Substitutions in a minibinder against a TetR family regulator

The target was a TetR family transcriptional regulator from Chloroflexota.

Target sequence: MGKRRWLNCELVIGRAMVMADAAGSATAVSLTALAESLDVRALSLYNHVASLEDLQHGMAVAGVRLLLDELRVAAVGLVARPSLEAMAHAYGHFAHNHPGIYPLTVRAPEPDDAELGMLAQELV

Starting binder: NPLSRELYYANYIVFRLMLQRALKEEQKEEGDDSLTKEEIKEIAYEFAEVIMTKGPYNPESIRETIKEKSKYPLTEEQIDAIVEAAEIFFKALQ

This is the structural model for those sequences.
Amino acid sequence: MGKRRWLNCELVIGRAMVMADAAGSATAVSLTALAESLDVRALSLYNHVASLEDLQHGMAVAGVRLLLDELRVAAVGLVARPSLEAMAHAYGHFAHNHPGIYPLTVRAPEPDDAELGMLAQELV
Amino acid sequence: NPLSRELYYANYIVFRLMLQRALKEEQKEEGDDSLTKEEIKEIAYEFAEVIMTKGPYNPESIRETIKEKSKYPLTEEQIDAIVEAAEIFFKALQ
């Protein structure tokens, strides 16, 4: 019995991020393990991610989006030094709480992503 | 490893945005010496890279790096804002 879920790239990447952080490393996430977690065949994942490298890139981009949103939330209503301190603290918190995702965000090349650009603009 | 001396985009993006914010807020009541939005962005890109790749990360060394490398005639207040943002950034990651 095939349970049809609305499988999309966001769902695939989101599950991989949870798995990476639970394991403390993105290297624990393979396409096989991800397919098993989502209860789909690995072939179904290829409709959304071309390779493990593509998956890791997607996780890095999504991780930076999450980070920038956390910075935005942390700095709401603050100005001057308090706003800078809130941003820096939120970044340190992100690094601690996302041990699987965080290294991907540090080591990946800067992505060309419009949503990241919009989020960054709101912080300045 | 939450801190890397190589320029990777998460460390770089966060620090760059903090520099942009610090310079913009320093200027909210400024007159004729104000940096444009484009100048603030260019300065933040430059110093995020230079400061991240060069140690040590104490205020005196950071200030020296700014004065040595700046393409702009920065005021002392602008330099203070960059040093303060850098101090806050590196302290939070220790």

All structures and binding outcomes described here were predicted by computation, and none was measured in an assay.

Round 1. A10S/N11H changed neighboring residues in the binder's first helix. Ala10 had packed against target Tyr91 and Thr105, with a backbone hydrogen bond to the latter, while Asn11 had touched and hydrogen-bonded to Tyr91. Computationally, the variant bound more favorably than the starting design and became the baseline. Ser10 added hydrogen bonds to target Tyr91, Thr105 and the Val106 backbone, and His11 kept the Tyr91 bonds while reaching Tyr102 and Val106. These gains plausibly outweighed a lost salt bridge from binder Arg16 to target Glu110, though neither substitution could be credited alone.

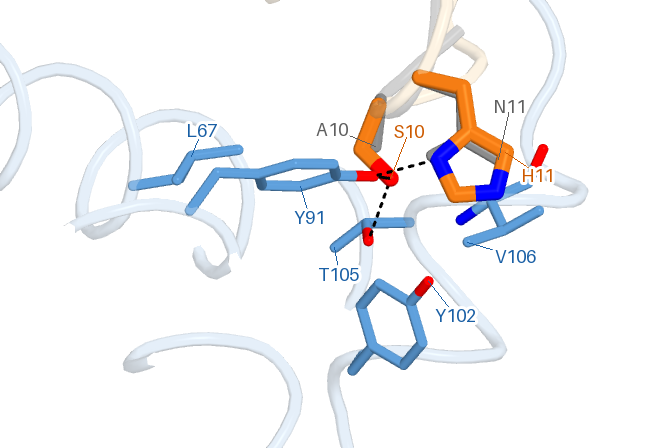
A10S/N11H near target Tyr91, Tyr102, Thr105 and Val106, with old side chains gray, new ones orange and target residues blue. Only one of the repeated predictions is pictured each time, with dashes for its possible hydrogen bonds; only those that persist from model to model count as bonds in the text.

Round 2. Q20N shortened a first-helix glutamine that had rested on target Val124. With it, the binder was predicted to bind less avidly than the baseline. Asn20 still touched Val124, but contacts with target Tyr91, Tyr102 and Ala120 disappeared elsewhere, suggesting a small shift in seating.

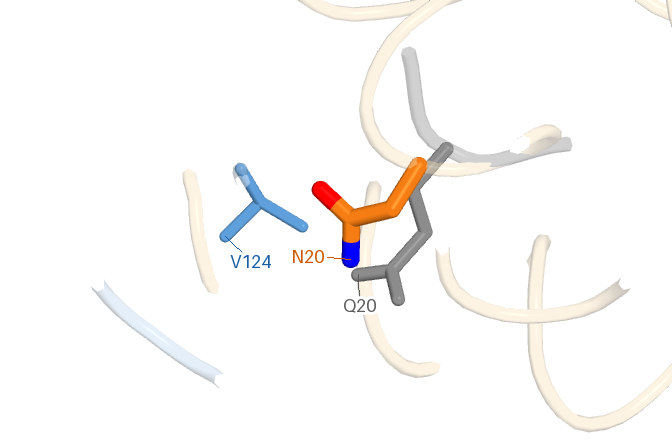
Q20N beside target Val124.

Round 3. R21A truncated a first-helix arginine that had packed on target Leu84 and hydrogen-bonded to Ser83 and the backbones of Leu78 and Leu123. The binder's modelled grip loosened. Ala21 only grazed target Leu84, Met87 and Val124. A methyl group could neither span the gap nor donate hydrogen bonds, which probably explained the decline.

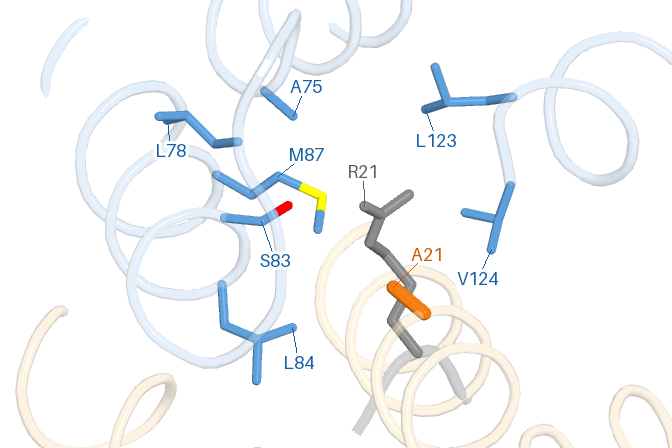
R21A among target Leu78, Ser83, Leu84 and Leu123.

Round 4. V14A trimmed a first-helix valine that had sat against target Leu67, Leu71 and Tyr91. In silico, affinity fell far below the baseline. Ala14 reached only Tyr91, and binder Arg21 and Lys24 lost their backbone bonds to target Leu123 and Val124. The missing methyl groups likely left a hydrophobic hollow underfilled and unsettled the helix farther along.

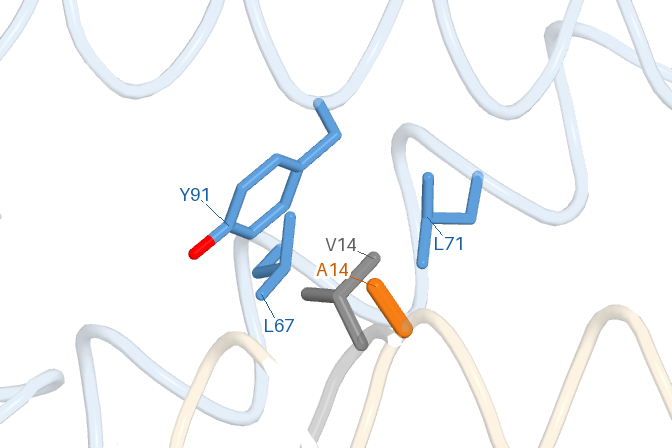
V14A against target Leu67, Leu71 and Tyr91.

Round 5. Y8N replaced a tyrosine in the loop before the first helix, where it had made no lasting target contact. The computed binding compared favorably with the baseline, and the substitution was carried forward. Asn8 packed on target Val106, binder Arg16 regained its salt bridge to target Glu110, and binder Leu17 reached target Leu68, although binder His11 lost target Tyr102. The smaller residue may have let the helix settle more closely.

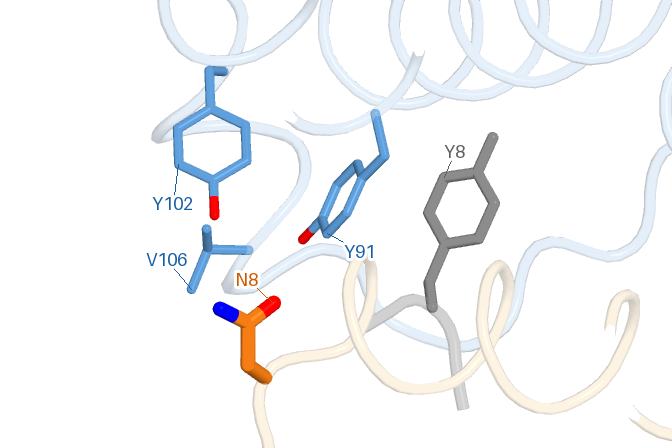
Y8N near target Tyr91, Tyr102 and Val106, with the old binder superposed on the new pose.

Round 6. E77D/Q78N shortened adjacent fourth-helix residues, neither of which had steadily touched the target. With these substitutions, the binder was expected to bind about as before, and the baseline stood. Asp77 and Asn78 also stayed clear of the target, so little effect was unsurprising.

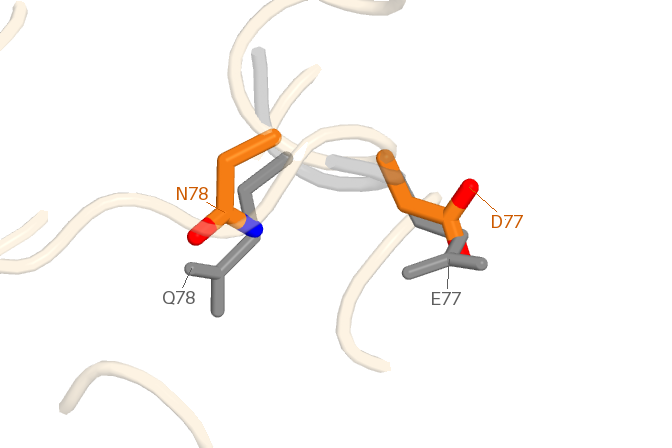
E77D/Q78N, with no target residue near enough to be drawn.

Round 7. A92G removed a fourth-helix methyl group that had leaned on target Ala88. The predicted grip stayed much as it was, and the substitution was not kept. Gly92 made no persistent contact, implying that this small patch of packing had contributed little.

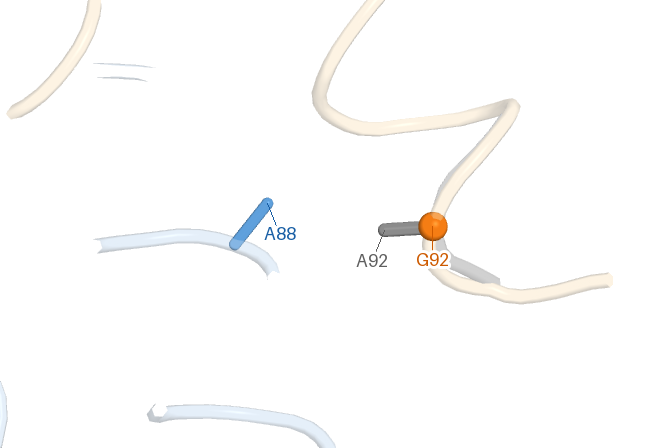
A92G opposite target Ala88.

Round 8. R21L put a branched hydrocarbon in place of the arginine bonded to target Leu78, Ser83 and Leu123. In silico, this lowered affinity. Leu21 packed against target Met87, Ala120, Leu123 and Val124, while binder Tyr9 lost target Val64, Glu110 and Pro111. Together with R21A, this suggested that the position depended on arginine's hydrogen bonds and that nonpolar packing could not replace them.

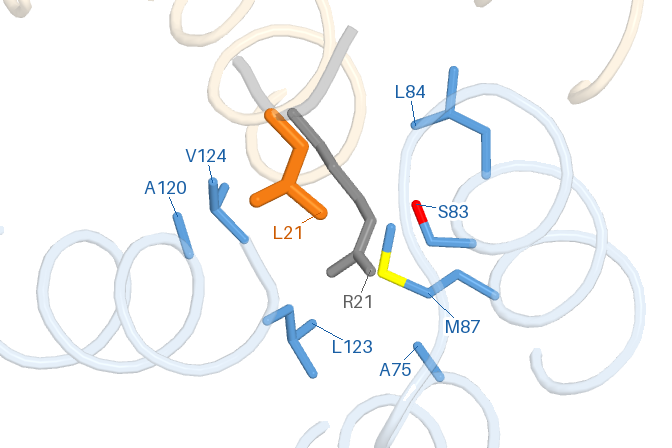
R21L among target Ser83, Met87, Ala120, Leu123 and Val124.

Round 9. A92N introduced an amide where binder Ala92 had touched target Ala88. Computationally, the variant bound comparably to the baseline, which was retained. Asn92 preserved the contact. With glycine also tolerated, the position appeared to be an undemanding edge of the interface.

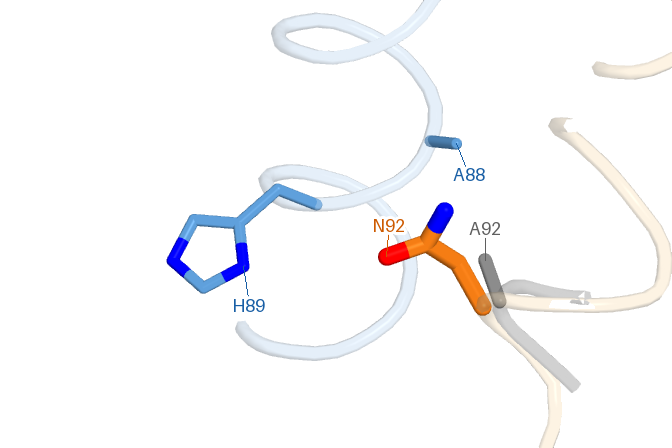
A92N near target Ala88 and His89.

Round 10. K24Y replaced a first-helix lysine that had packed on target Val124 and hydrogen-bonded to its backbone. With tyrosine there, the modelled binder held on about as avidly, and the baseline was unchanged. Tyr24 merely brushed Val124. The lost bond was perhaps exposed enough for water to take its place at little cost.

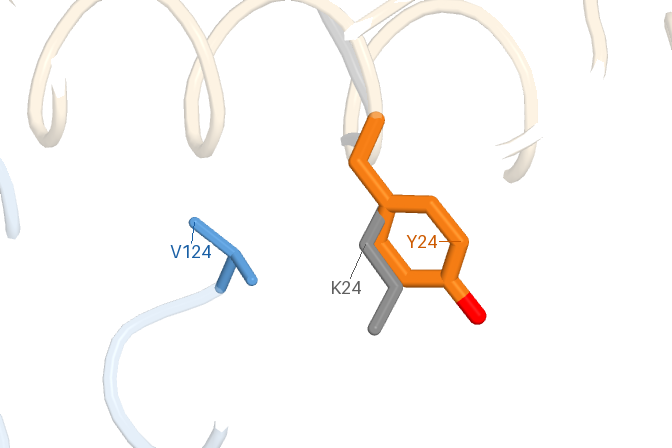
K24Y beside target Val124.

Round 11. R16F/F89L altered the first and fourth helices together. Arg16 had formed the salt bridge with target Glu110, and Phe89 had packed on target Tyr91. The predicted grip loosened greatly. Phe16 found no steady partner, Leu89 touched target Ala88 instead of Tyr91, and the first helix lost packing on target Leu68 and Leu71. Since round 1 had improved despite losing the salt bridge, disrupted hydrophobic packing seemed the likelier cause, but the substitutions were not separated.

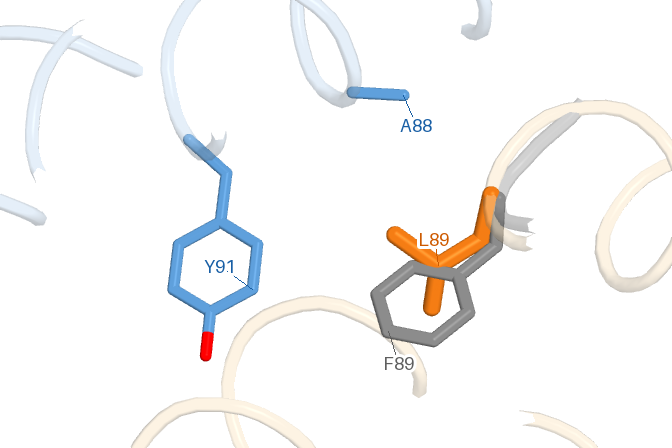
F89L near target Ala88 and Tyr91.

Round 12. S10N enlarged the serine that had hydrogen-bonded to target Tyr91 and packed against Tyr91 and Thr105. In silico, affinity dropped below the baseline. Asn10 bonded to target Thr105 and reached Tyr102, but the Tyr91 bond vanished, as did the contact between binder Leu17 and target Leu68. The site seemed to suit a small hydroxyl better than a bulkier amide.

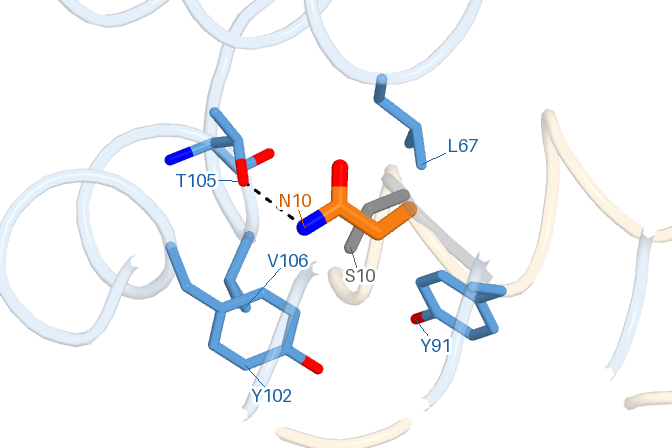
S10N among target Tyr91, Tyr102 and Thr105.

Round 13. A85G/F89W changed two fourth-helix residues: Ala85 had grazed target Leu84, and Phe89 had lain against target Tyr91. The computed binding compared very unfavorably with the baseline. Gly85 still skimmed Leu84, but Trp89 had no stable contact, and binder Lys91 came near the like-charged target Arg81. The larger ring may not have fitted, or glycine may have weakened the helix; the pairing left this open.

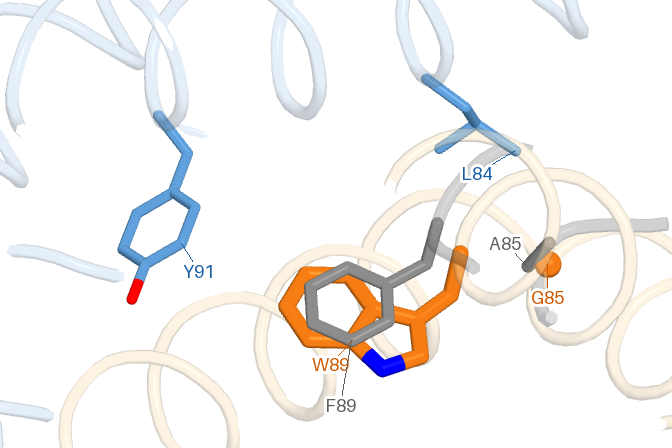
A85G/F89W near target Leu84 and Tyr91.

Round 14. I88M exchanged a fourth-helix isoleucine that had packed on target Arg81, Leu84 and Glu85. With methionine, the binder was expected to bind less avidly. Met88 touched the same residues, so local contacts did not explain the result. Elsewhere, the salt bridge to target Glu110, the packing on Leu68 and a hydrogen bond to the Ala80 backbone were lost, possibly because the flexible side chain braced the binder less well.

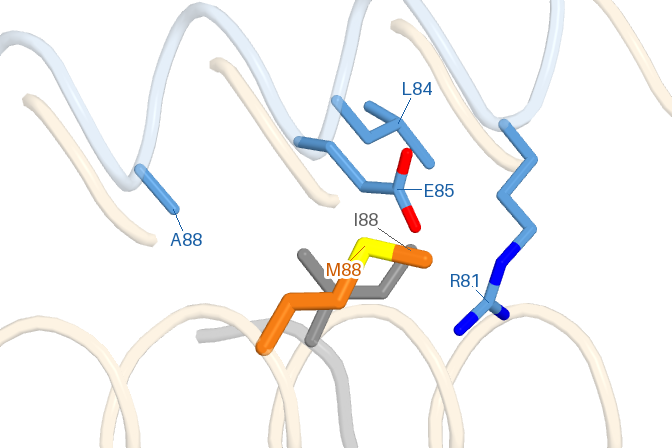
I88M against target Arg81, Leu84 and Glu85.

Round 15. M18F/E84W placed aromatic rings in the first and fourth helices. Met18 had packed on target Leu84, Met87 and Ala88, and Glu84 had formed a salt bridge with target Arg81. The modelled grip weakened. Phe18 kept the same partners, while Trp84 spread over target Arg81, Leu84 and Glu85 without the charge pairing. Binder Ser10 and His11 also lost some of their hold on target Tyr91. Either crowding or the missing salt bridge could have been responsible.

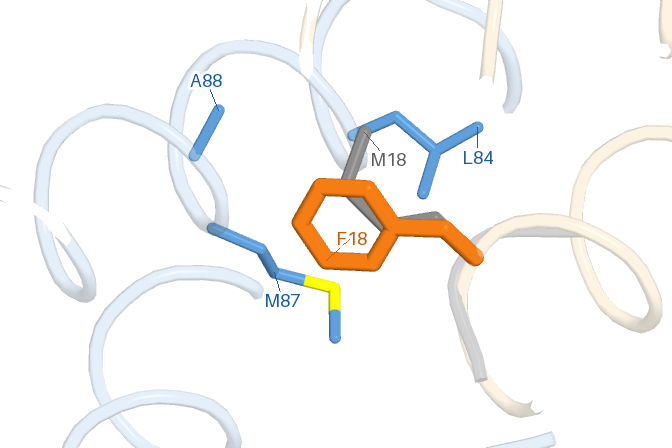
M18F against target Leu84, Met87 and Ala88.

Round 16. Y9Q/K37M replaced first-helix Tyr9, which had packed on target Val64, Glu110 and Pro111 and shared a backbone hydrogen bond with Val106, and second-helix Lys37, which had only brushed target Gln121. In silico, affinity was essentially unaltered, and the pair was not adopted. Gln9 kept the backbone bond and packed on Val106, Met37 made no steady contact, and binder Asn8 gained a bond to target Tyr102. The tyrosine ring appeared dispensable, at least with these compensating contacts.

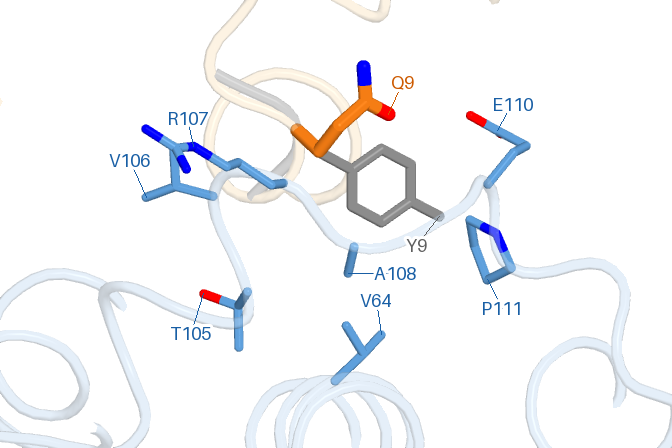
Y9Q near target Val64, Val106, Glu110 and Pro111.

Round 17. E25S shortened a first-helix glutamate that had touched target Val79 and hydrogen-bonded to the Ala80 backbone. Computationally, the variant bound on a par with the baseline, which remained in place. Ser25 scarcely reached Ala80, suggesting that the contacts with this target loop had added little.

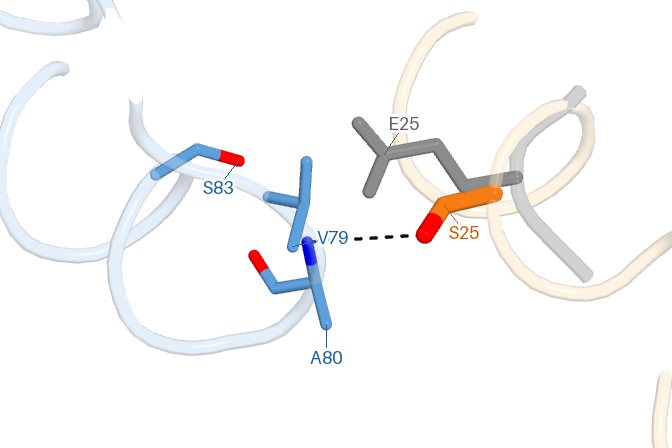
E25S near target Val79, Ala80 and Ser83.

Round 18. S10K/A85V enlarged both the serine bonded to target Tyr91 and the alanine that had skimmed target Leu84. With this pair, the binder was predicted to bind far less avidly. Lys10 lay on target Thr105 and Val106, away from Tyr91, and binder Asn8 and Tyr9 lost their hold on Val106. Val85 still only grazed Leu84. As in round 12, a larger residue at position 10 probably fitted poorly, although valine's low helix propensity might have contributed.

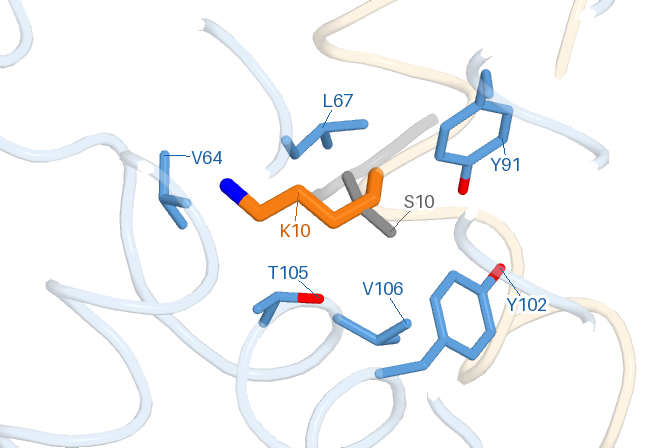
S10K near target Tyr91, Thr105 and Val106.

The best design overall came from round 5. It carried Y8N/A10S/N11H and was predicted to bind better than the starting design, with a confidently modelled interface.

Final binder: NPLSRELNYSHYIVFRLMLQRALKEEQKEEGDDSLTKEEIKEIAYEFAEVIMTKGPYNPESIRETIKEKSKYPLTEEQIDAIVEAAEIFFKALQ

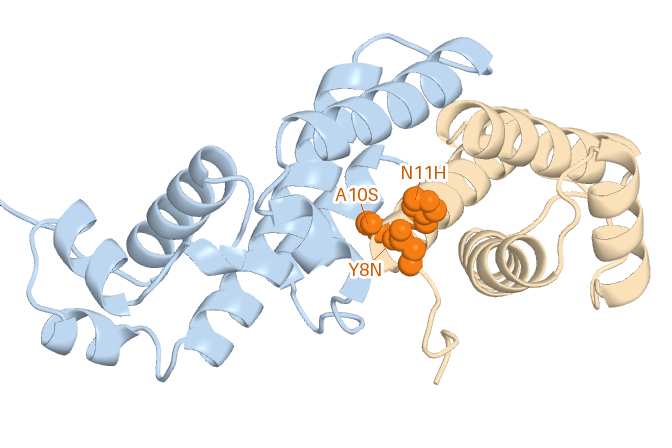
The final complex, with the target pale blue, the binder pale orange and the side chains that differ from the start shown as orange spheres.

The predictions favored a binder whose first helix combined hydrophobic packing with well-placed hydrogen bonds. Position 14 needed enough nonpolar bulk, as valine supplied, to meet target Leu67, Leu71 and Tyr91, with binder Ile13, Leu17 and Met18 extending that surface. Position 21 favored arginine, which reached target Ser83 and nearby backbone groups. Around target Tyr91, Thr105 and Val106, the preferred combination was a compact Asn8, a small hydroxyl-bearing Ser10 and a hydrogen-bonding His11. Glutamine did better than asparagine at position 20, and in the fourth helix isoleucine did better than methionine at 88.

The models argued against shrinking Val14, making position 21 nonpolar or enlarging Ser10. Binder Arg16, Met18, Glu84, Ala85 and Phe89 also looked worth keeping, although each was changed only as part of a pair. Binder positions 9, 24, 25, 37, 77, 78 and 92 tolerated the substitutions tried, with no clear gain in predicted binding.